# Side-chain swaps in a nanobody against a Kribbella ester cyclase

The surface this nanobody covers is made of a helix, nearby strands and the loops around them, and it mixes nonpolar side chains with a few charged ones. It belongs to our target, a putative ester cyclase from Kribbella, shown as a sequence that may be one domain of the protein.

Target sequence: MDHETAEDFYRRYMERCNAHRFDELDEFVHQDVRINDEPAGLDQYAAGLRAMVAPFVDYRWQVLELLVDGDRLAARFNDTGVLRDGRKLETQEFAVYHLDDGKIAEVRGVWVKADTSVLNQLDDA

Starting nanobody: QVQLVESGGGLVQVGGSLRLSCVVSGSTINNAVIGWYRQAPGKRREMVADILMFGMTIYAGSVKGRFTISRDNAKKTSYLQMNNVKPEDTGVYYCRLASDSAYWGQGTQVTVSS

Here is the predicted structure of the unmutated complex.
């Protein structure tokens, strides 16, 4: 997959994720997707994303960087979320993907460990 | 048949500590959201702490700095370390696993006495 096609694919995928339309990921993600080296499947992947955003009134992934090498993608994000009590979260996330036949077949993700107690406090004094 | 079993609840004095455990059977926890919720009498069940899909942790404001969530994927176990407990921490603590569906344990009672 060339770089421009991969960027368009990933942009559309992230738009779907940021719309929180996790039951409509079959366009981008294989039914047999693996997560962090474990068999999972699309239903588990979608449920995980739903559960991830559920504590938040709003949650967004902002792509800061996308690297493409053939059928592999690596993305760095700034994740922002607003909890129901108004506290704001901001952290970075990395994900590495392997595409097979134009869809995500593997994903490995990690967030950058920061002092989440500081990030979970509102700095609005 | 995914099952979650909480343990470690009981009576604890104000300012004390308690460690809750949640053992999961019938599923891996490696790729799941796993967390702890609590319900005091007459109140809604509320989130206490969650470990999200890629390991990010979030805490309710009322427990931040006092409670720590962790997990051991090999043992299929999540832990909630409760330090400096307060009377308002009294309630039934439930483990929650979100994988292909949402699963709940039966709960463990924590009672903070003055």
């Amino acid at each position: 997959m060339d770089h421009e096609t991969a960027e368009d694919f990933y942009r559309r995928y992230m738009e779907r994720c940021n719309a929180h339309r996790f039951d409509e990921l079959d366009e981008f993600v294989h039914q047999d997707v693996r997560i962090n080296d474990e068999p999972a499947g699309l239903d588990q992947y979608a449920a995980g994303l739903r559960a991830m955003v559920a504590p938040f009134v709003d949650y967004r992934w902002q792509v800061l960087e996308l690297l493409v090498d053939g059928d592999r993608l690596a993305a760095r994000f700034n994740d922002t979320g607003v909890l129901r009590d108004g506290r704001k979260l901001e952290t970075q996330e990395f994900a590495v993907y392997h595409l097979d036949d134009g869809k995500i077949a593997e994903v490995r993700g990690v967030w950058v460990k920061a002092d989440t107690s500081v990030l979970n406090q509102l700095d609005d004094a | 048949q995914v099952q979650l079993v909480e343990s470690g609840g009981g009576l604890v004095q104000v300012g004390g500590s308690l460690r809750l455990s949640c053992v999961v059977s019938g599923s891996t926890i490696n790729n799941a959201v796993i967390g702890w919720y609590r319900q005091a009498p007459g109140k809604r069940r509320e989130m206490v702490a969650d470990i999200l899909m890629f390991g990010m942790t979030i805490y309710a404001g009322s427990v931040k700095g006092r409670f720590t969530i962790s997990r051991d994927n090999a043992k299929k176990t999540s832990y909630l370390q409760m330090n400096n407990v307060k009377p308002e921490d009294t309630g039934v603590y439930y483990c929650r696993l979100a994988s292909d569906s949402a699963y709940w344990g039966q709960g463990t009672q924590v009672t903070v006495s003055s």

Every structure here, and every gain or loss in binding, is a computational estimate rather than a measurement. Each mutant is built on the working design, the best so far, and compared with it. Swaps are always in the binder, and numbering runs sequentially along each chain rather than following an antibody scheme.

## F54S/S99R

Should I expect F54S/S99R to boost binding?

Result: No, expect a decline. In CDR2, the binder's Phe54 lies against target Ile35, Glu93 and Gly109, while its Ser99 in CDR3 grazes target Gln44 and Ala47. The mutant has no reliable docking geometry. Losing the ring may matter, but so may adding a long, charged arginine.

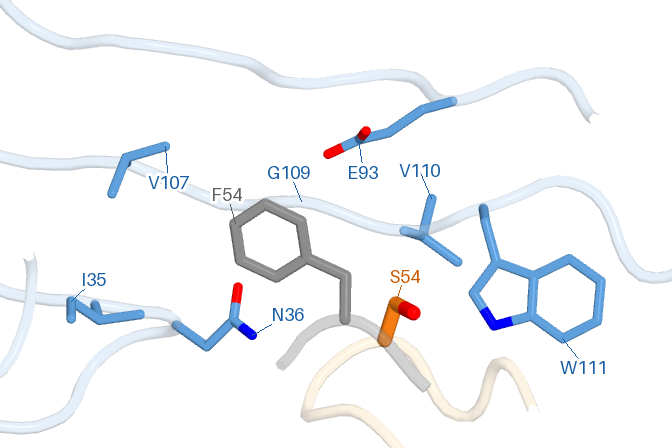
F54S is overlaid on the earlier pose, with the old side chain gray, the new one orange and target residues, including Ile35, Glu93 and Gly109, blue. Throughout, dashed lines are the polar contacts of just the one model drawn; the discussion ignores those that don't recur across predictions.

## G55S/Y59L

What is the verdict on G55S/Y59L: a help, a hindrance or neither?

Result: A predicted hindrance. Both CDR2 positions are peripheral, with Gly55 brushing target Trp111 and Tyr59 brushing target Arg87. The mutant cannot be placed with confidence, which such light contacts do not explain.

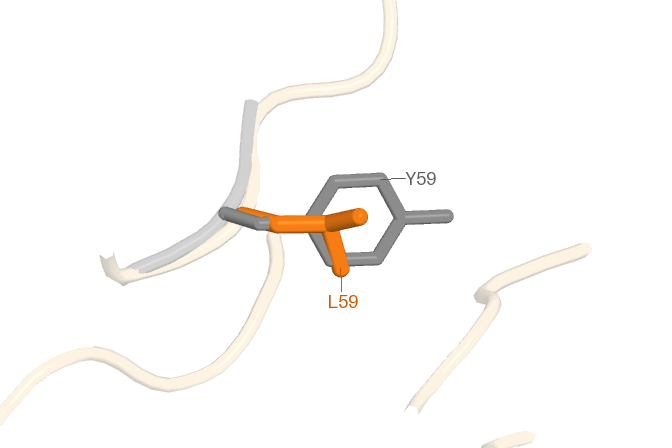
Y59L is overlaid on the earlier pose, with no target residue close enough to draw.

## L52F

Does L52F help or hurt?

Result: It is predicted to hurt. The binder's Leu52, in CDR2, rests on Met52 of the target helix. Phenylalanine is also nonpolar, yet the binding mode becomes uncertain, so the ring may be hard to accommodate in this particular design.

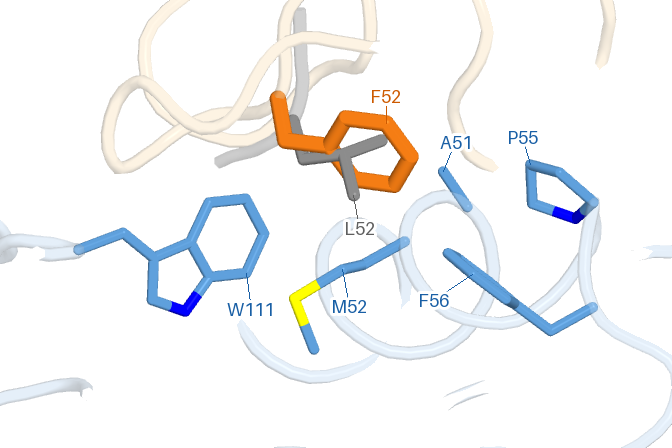
L52F is shown near target Met52, Pro55 and Phe56.

## G55L

Should I expect tighter binding from G55L?

Result: No, a drop is likely. Leucine adds bulk where the binder's Gly55 skims target Trp111, and no dependable pose emerges. A large nonpolar group may suit this spot poorly, though the contacts cannot settle that.

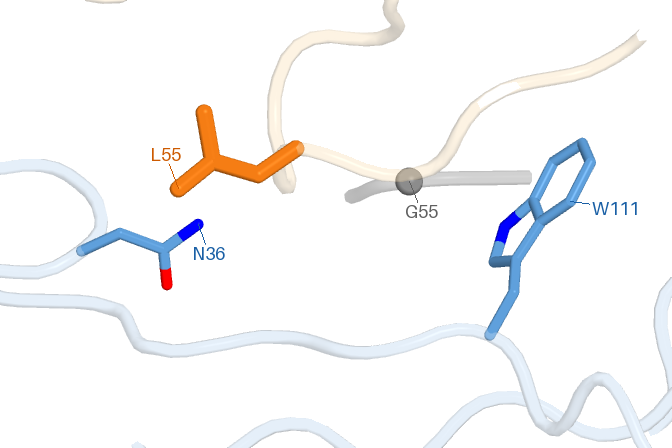
G55L is shown with target Asn36 and Trp111.

## V33F/I58L

Is V33F/I58L a help, a hindrance or neither?

Result: A hindrance, by prediction. The binder's Val33 in CDR1 meets target Ala51, and its Ile58 in CDR2 meets target Phe56. One swap adds volume and the other moves a branch. Either could disturb the fit, and the mutant's placement is unresolved.

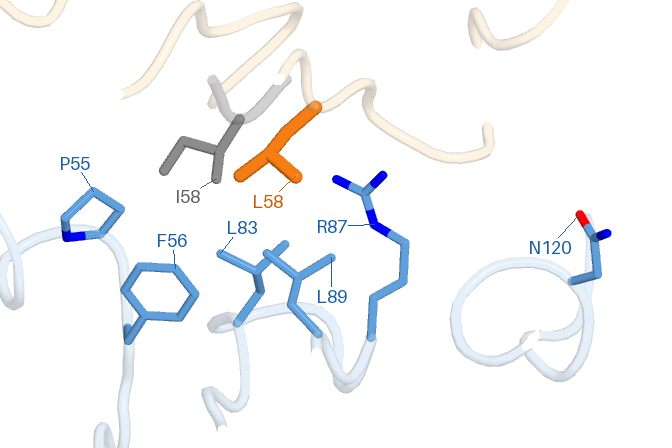
I58L is shown near target Phe56, Leu83 and Leu89.

## F54L

Does F54L help or hurt?

Result: It should hurt. Leucine keeps binder position 54 nonpolar, but the pose is no longer trustworthy. This lone swap suggests that the surface at target Ile35, Glu93 and Gly109 needs the size or flat shape of the ring as well as its greasiness.

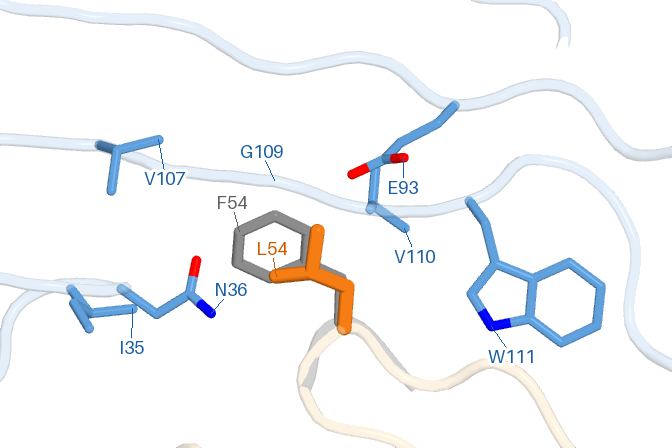
F54L is shown with target Ile35, Glu93, Gly109 and Trp111.

## L52P/D100E

Should I expect a boost from L52P/D100E?

Result: No, expect weaker binding. Proline replaces the leucine touching target Met52 and constrains the CDR2 backbone. Glutamate lengthens the binder's Asp100, which only grazes target Ala47. Proline is the more drastic change, but with no clear pose the two cannot be separated.

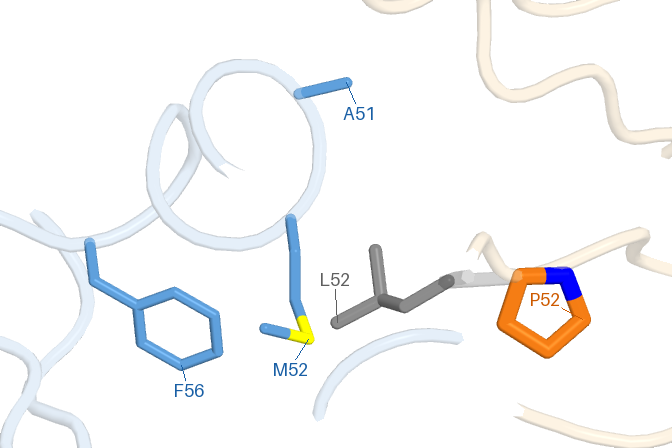
L52P is shown beside target Ala51, Met52 and Phe56.

## L52W/F54Y

What is the verdict on L52W/F54Y?

Result: A computed hindrance. Tryptophan greatly enlarges the side chain facing target Met52, and tyrosine adds a hydroxyl to the ring against target Ile35 and Gly109. The docking is uncertain, perhaps through crowding or through burial of that hydroxyl without a partner.

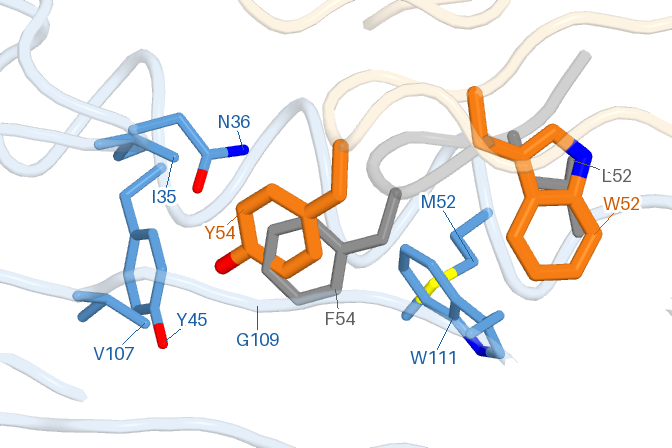
L52W/F54Y is shown with target Ile35, Met52, Gly109 and Trp111.

## Y59M

Does Y59M help or hurt?

Result: It hurts in the prediction. A flexible chain replaces the binder's Tyr59, and the complex has no convincing arrangement. The faint original contact with target Arg87 does not account for this, so the ring may support the nanobody's own structure.

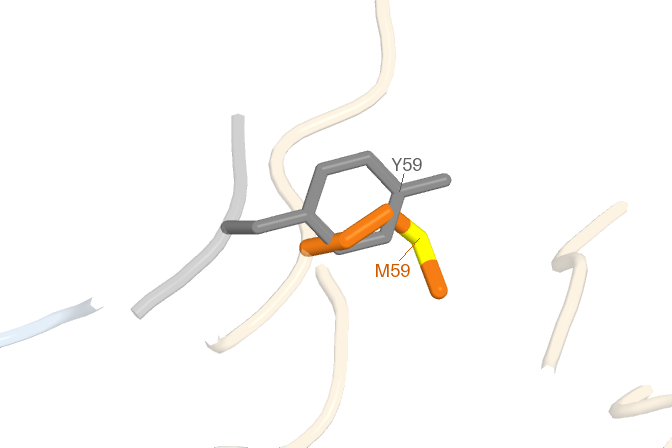
Y59M is shown with no target residue near enough to appear.

## M53W/I58Y

Should I expect M53W/I58Y to strengthen binding?

Result: No, a decline is likely. The binder's Met53 nestles against Tyr45, Gly48 and Leu49 of the target helix, and its Ile58 against target Phe56. Both become larger, stiffer aromatics that may not fit, and the pose is left in doubt.

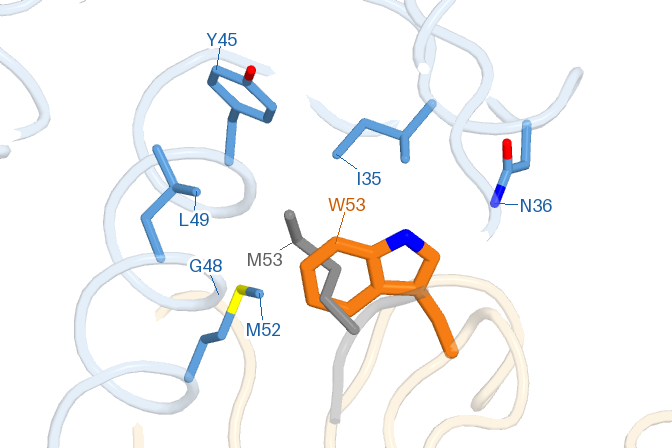
M53W is overlaid on the earlier pose near target Tyr45, Gly48 and Leu49.

## V33L

Is V33L a help, a hindrance or neither?

Result: A hindrance is predicted. Leucine extends the binder's Val33, which already reaches target Ala51, and the mutant finds no well-defined position. Together with the phenylalanine tried here, this suggests little spare room against the helix.

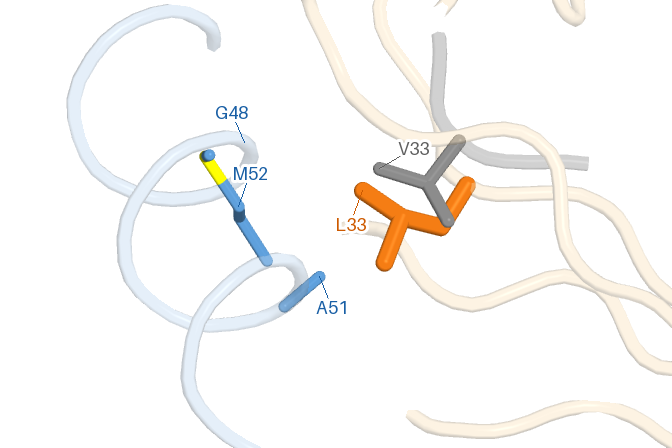
V33L is shown next to target Gly48, Ala51 and Met52.

## N30F/F54V

Does N30F/F54V help or hurt?

Result: Expect it to hurt. Phenylalanine cannot make the hydrogen bond from the binder's Asn30 to target Glu38, and valine removes the ring against target Ile35 and Gly109. No reliable pose results. Since F54L alone is unfavorable, F54V could be enough to explain this, leaving N30F unjudged.

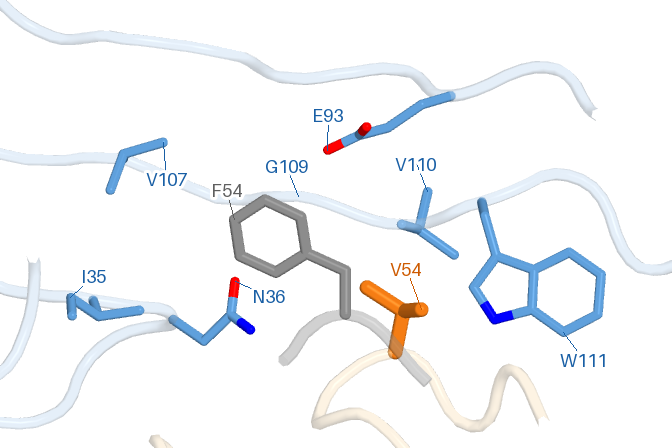
F54V is overlaid on the earlier pose near target Ile35, Glu93 and Gly109.

## N31L/G55D

Should I expect N31L/G55D to boost binding?

Result: Yes, a boost is likely. In CDR1, Asn31 hydrogen-bonds to the backbone of target Ile35 and touches Ile35 and Glu38. Leu31 gives up that bond and lies against target Ile35 and Gln44, plausibly a good setting for a nonpolar chain. The binder's Asp55, like the glycine before it, just brushes target Trp111.

Elsewhere, the binder's Met53 gains a backbone hydrogen bond to target Trp111, its Met56 reaches target Phe56, and its Tyr59 meets target Gln121. Neither swap can be credited alone, and both enter the working design.

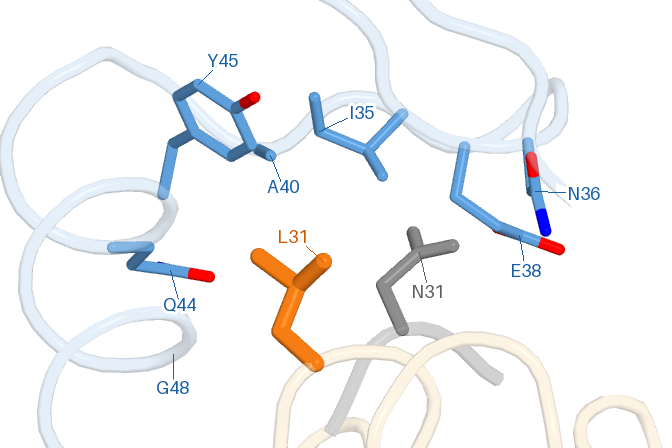
N31L is shown among target Ile35, Glu38 and Gln44.

## N30F

What is the verdict on N30F by itself?

Result: A predicted help. In the working design, Asn30 now touches target Glu38 without a hydrogen bond. Phe30 keeps that contact and extends to target Ala40, so the ring probably covers more of this loop at little polar cost. The gain comes even though the binder's Tyr59 leaves target Gln121 and its Asp100 loses a salt bridge to target Arg50. N30F is carried forward.

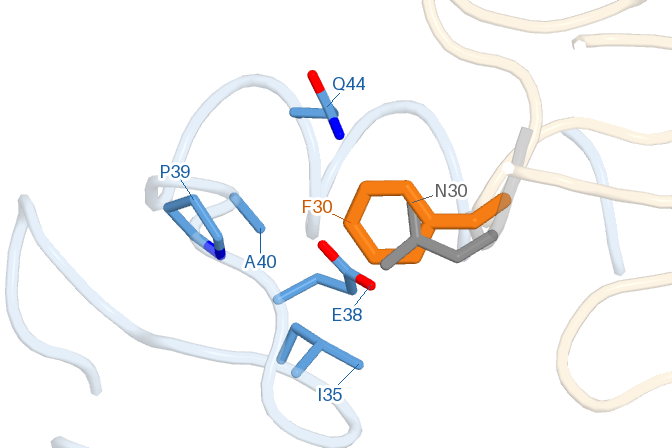
N30F is shown beside target Ile35, Glu38 and Ala40.

## I58L

Does I58L help or hurt?

Result: It is computed to hurt. The binder's Ile58 sits against target Phe56 and Leu83, whereas Leu58 meets target Val118 and Leu119 in a shifted pose. The binder's Leu52 loses target Phe56, and its Tyr59 loses a backbone hydrogen bond to target Arg87. Isoleucine's branch near the backbone may help seat CDR2.

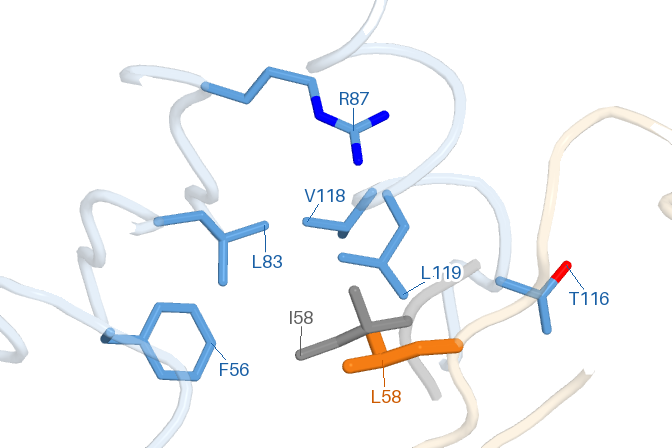
I58L is shown with target Phe56, Leu83, Val118 and Leu119.

## L31D/M56Q

Should I expect stronger binding from L31D/M56Q?

Result: No, expect a steep decline. The binder's Leu31 contacts target Ile35 and Gln44, and its Met56 contacts target Leu89 and Trp111. The swaps put a charge and a polar amide against largely nonpolar partners, where shedding water is probably costly. No credible pose remains, and each swap's share is unknown.

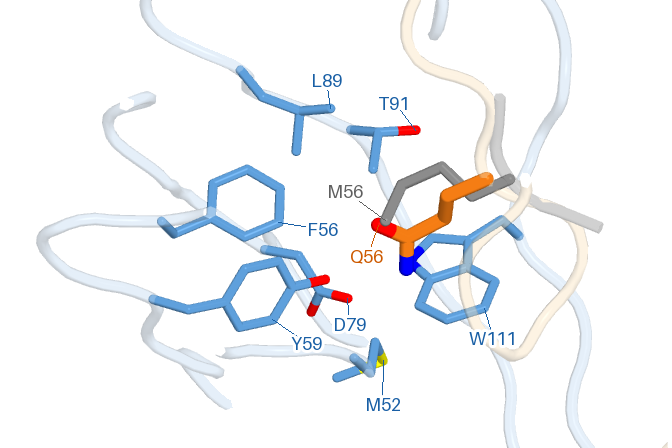
M56Q is overlaid on the earlier pose near target Phe56, Leu89 and Trp111.

## F54T

Is F54T a help, a hindrance or neither?

Result: A hindrance, as modelled. The binder's Phe54 now spans target Ile35, Asn36, Gly109 and Trp111, but Thr54 keeps only Trp111. Threonine seems too small to bridge from loop to strand, and a new contact between the binder's Met56 and target Thr91 does not compensate.

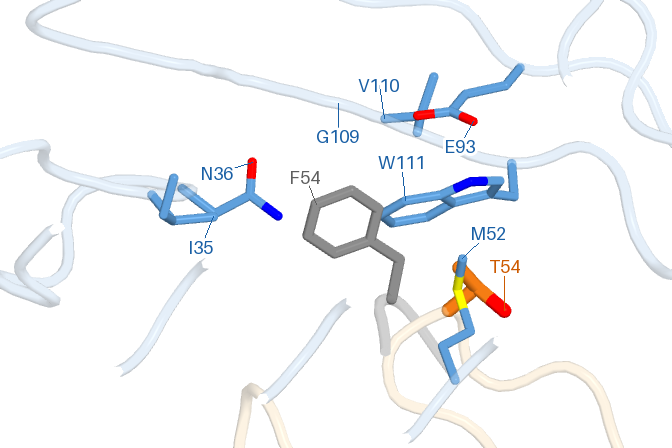
F54T is shown with target Ile35, Asn36, Gly109 and Trp111.

## V33T/L52F

Does V33T/L52F help or hurt?

Result: It is predicted to help. The binder's Val33 rests on target Ala51, while the similarly sized Thr33 only skims Ala51 and Met52. Phe52 keeps leucine's contacts with target Met52 and Phe56 and adds Pro55, a good partner for an aromatic ring. The binder's Met53 gains target Tyr45, and its Ile58 loses target Phe56.

L52F alone is unfavorable in the starting design, so its effect seems to depend on Thr33, the intervening swaps or both. The pair joins the working design.

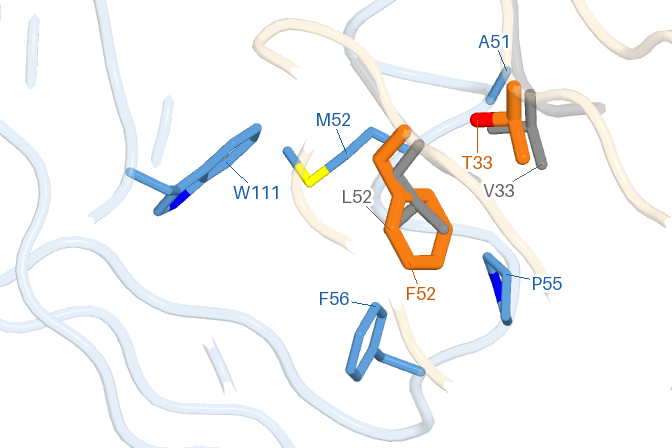
V33T/L52F is shown against target Ala51, Met52, Pro55 and Phe56.

## S99L

Should I expect S99L to boost binding?

Result: Yes, a gain is likely. The binder's Ser99 hardly reaches target Ala47 and Ala51, whereas Leu99 settles onto Ala47, a nonpolar spot on the helix. The pose shifts, and the binder's Thr33 gains a hydrogen bond to the backbone of target Ala51. Both effects may contribute, and S99L is kept.

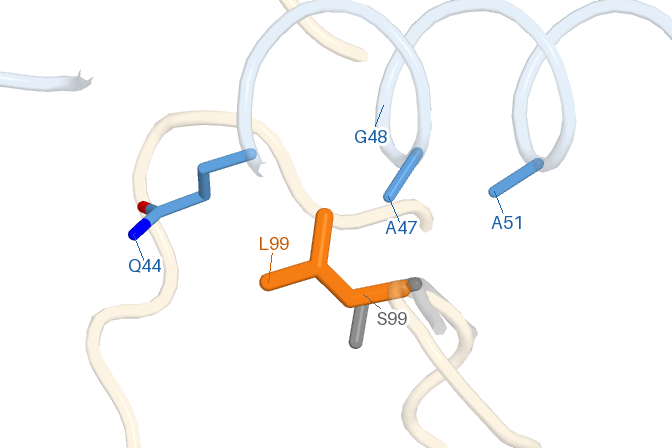
S99L is shown near target Gln44, Ala47 and Ala51.

## The final design

The best design overall carries N30F/N31L/V33T/L52F/G55D/S99L. It is predicted to bind far better than the start, with a confidently modelled interface.

Final nanobody: QVQLVESGGGLVQVGGSLRLSCVVSGSTIFLATIGWYRQAPGKRREMVADIFMFDMTIYAGSVKGRFTISRDNAKKTSYLQMNNVKPEDTGVYYCRLALDSAYWGQGTQVTVSS

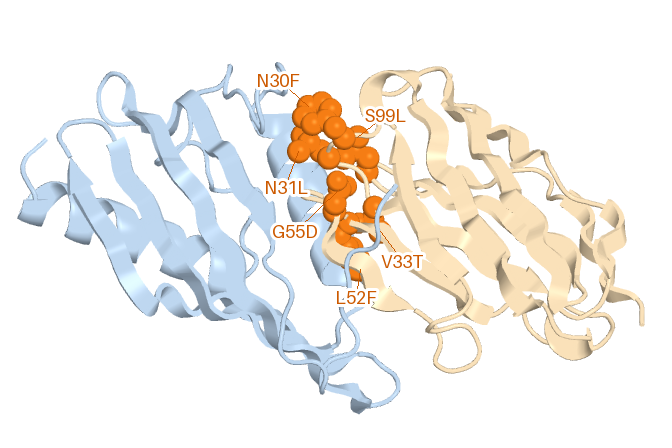
The final complex has the target in pale blue, the binder in pale orange and the side chains that differ from the start as orange spheres.

## What this target wants from a binder

The predictions favor a mostly nonpolar interface carried by CDR2. The binder's Phe54 spans target Ile35, Asn36, Gly109 and Trp111, and no mutant replacing it improves. The binder's Met53 lies on target Gly48 and Leu49, Met56 on target Tyr59 and Trp111, and Ile58 on target Leu83 and Leu89. Its Tyr59 makes a backbone hydrogen bond to target Arg87. A ring at binder position 52 covers target Met52, Pro55 and Phe56, but is favored only alongside other swaps.

In CDR1, the predictions favor a ring at 30 over target Ile35, Glu38 and Ala40, and leucine at 31 against target Ile35 and Gln44. Small polar side chains supply hydrogen bonds, from Thr28 to target Gln44 and from Thr33 to the backbone of target Ala51. In CDR3, leucine at 99 suits target Ala47. Asp55 is retained in the binder, but its own value is untested.

The predictions argue against shrinking the binder's Phe54, enlarging position 33, or making the seemingly mild swaps I58L and Y59M. Polar residues at 31 and 56 together are strongly disfavored, and bulky aromatics at 53 and 58 also fare poorly as a pair.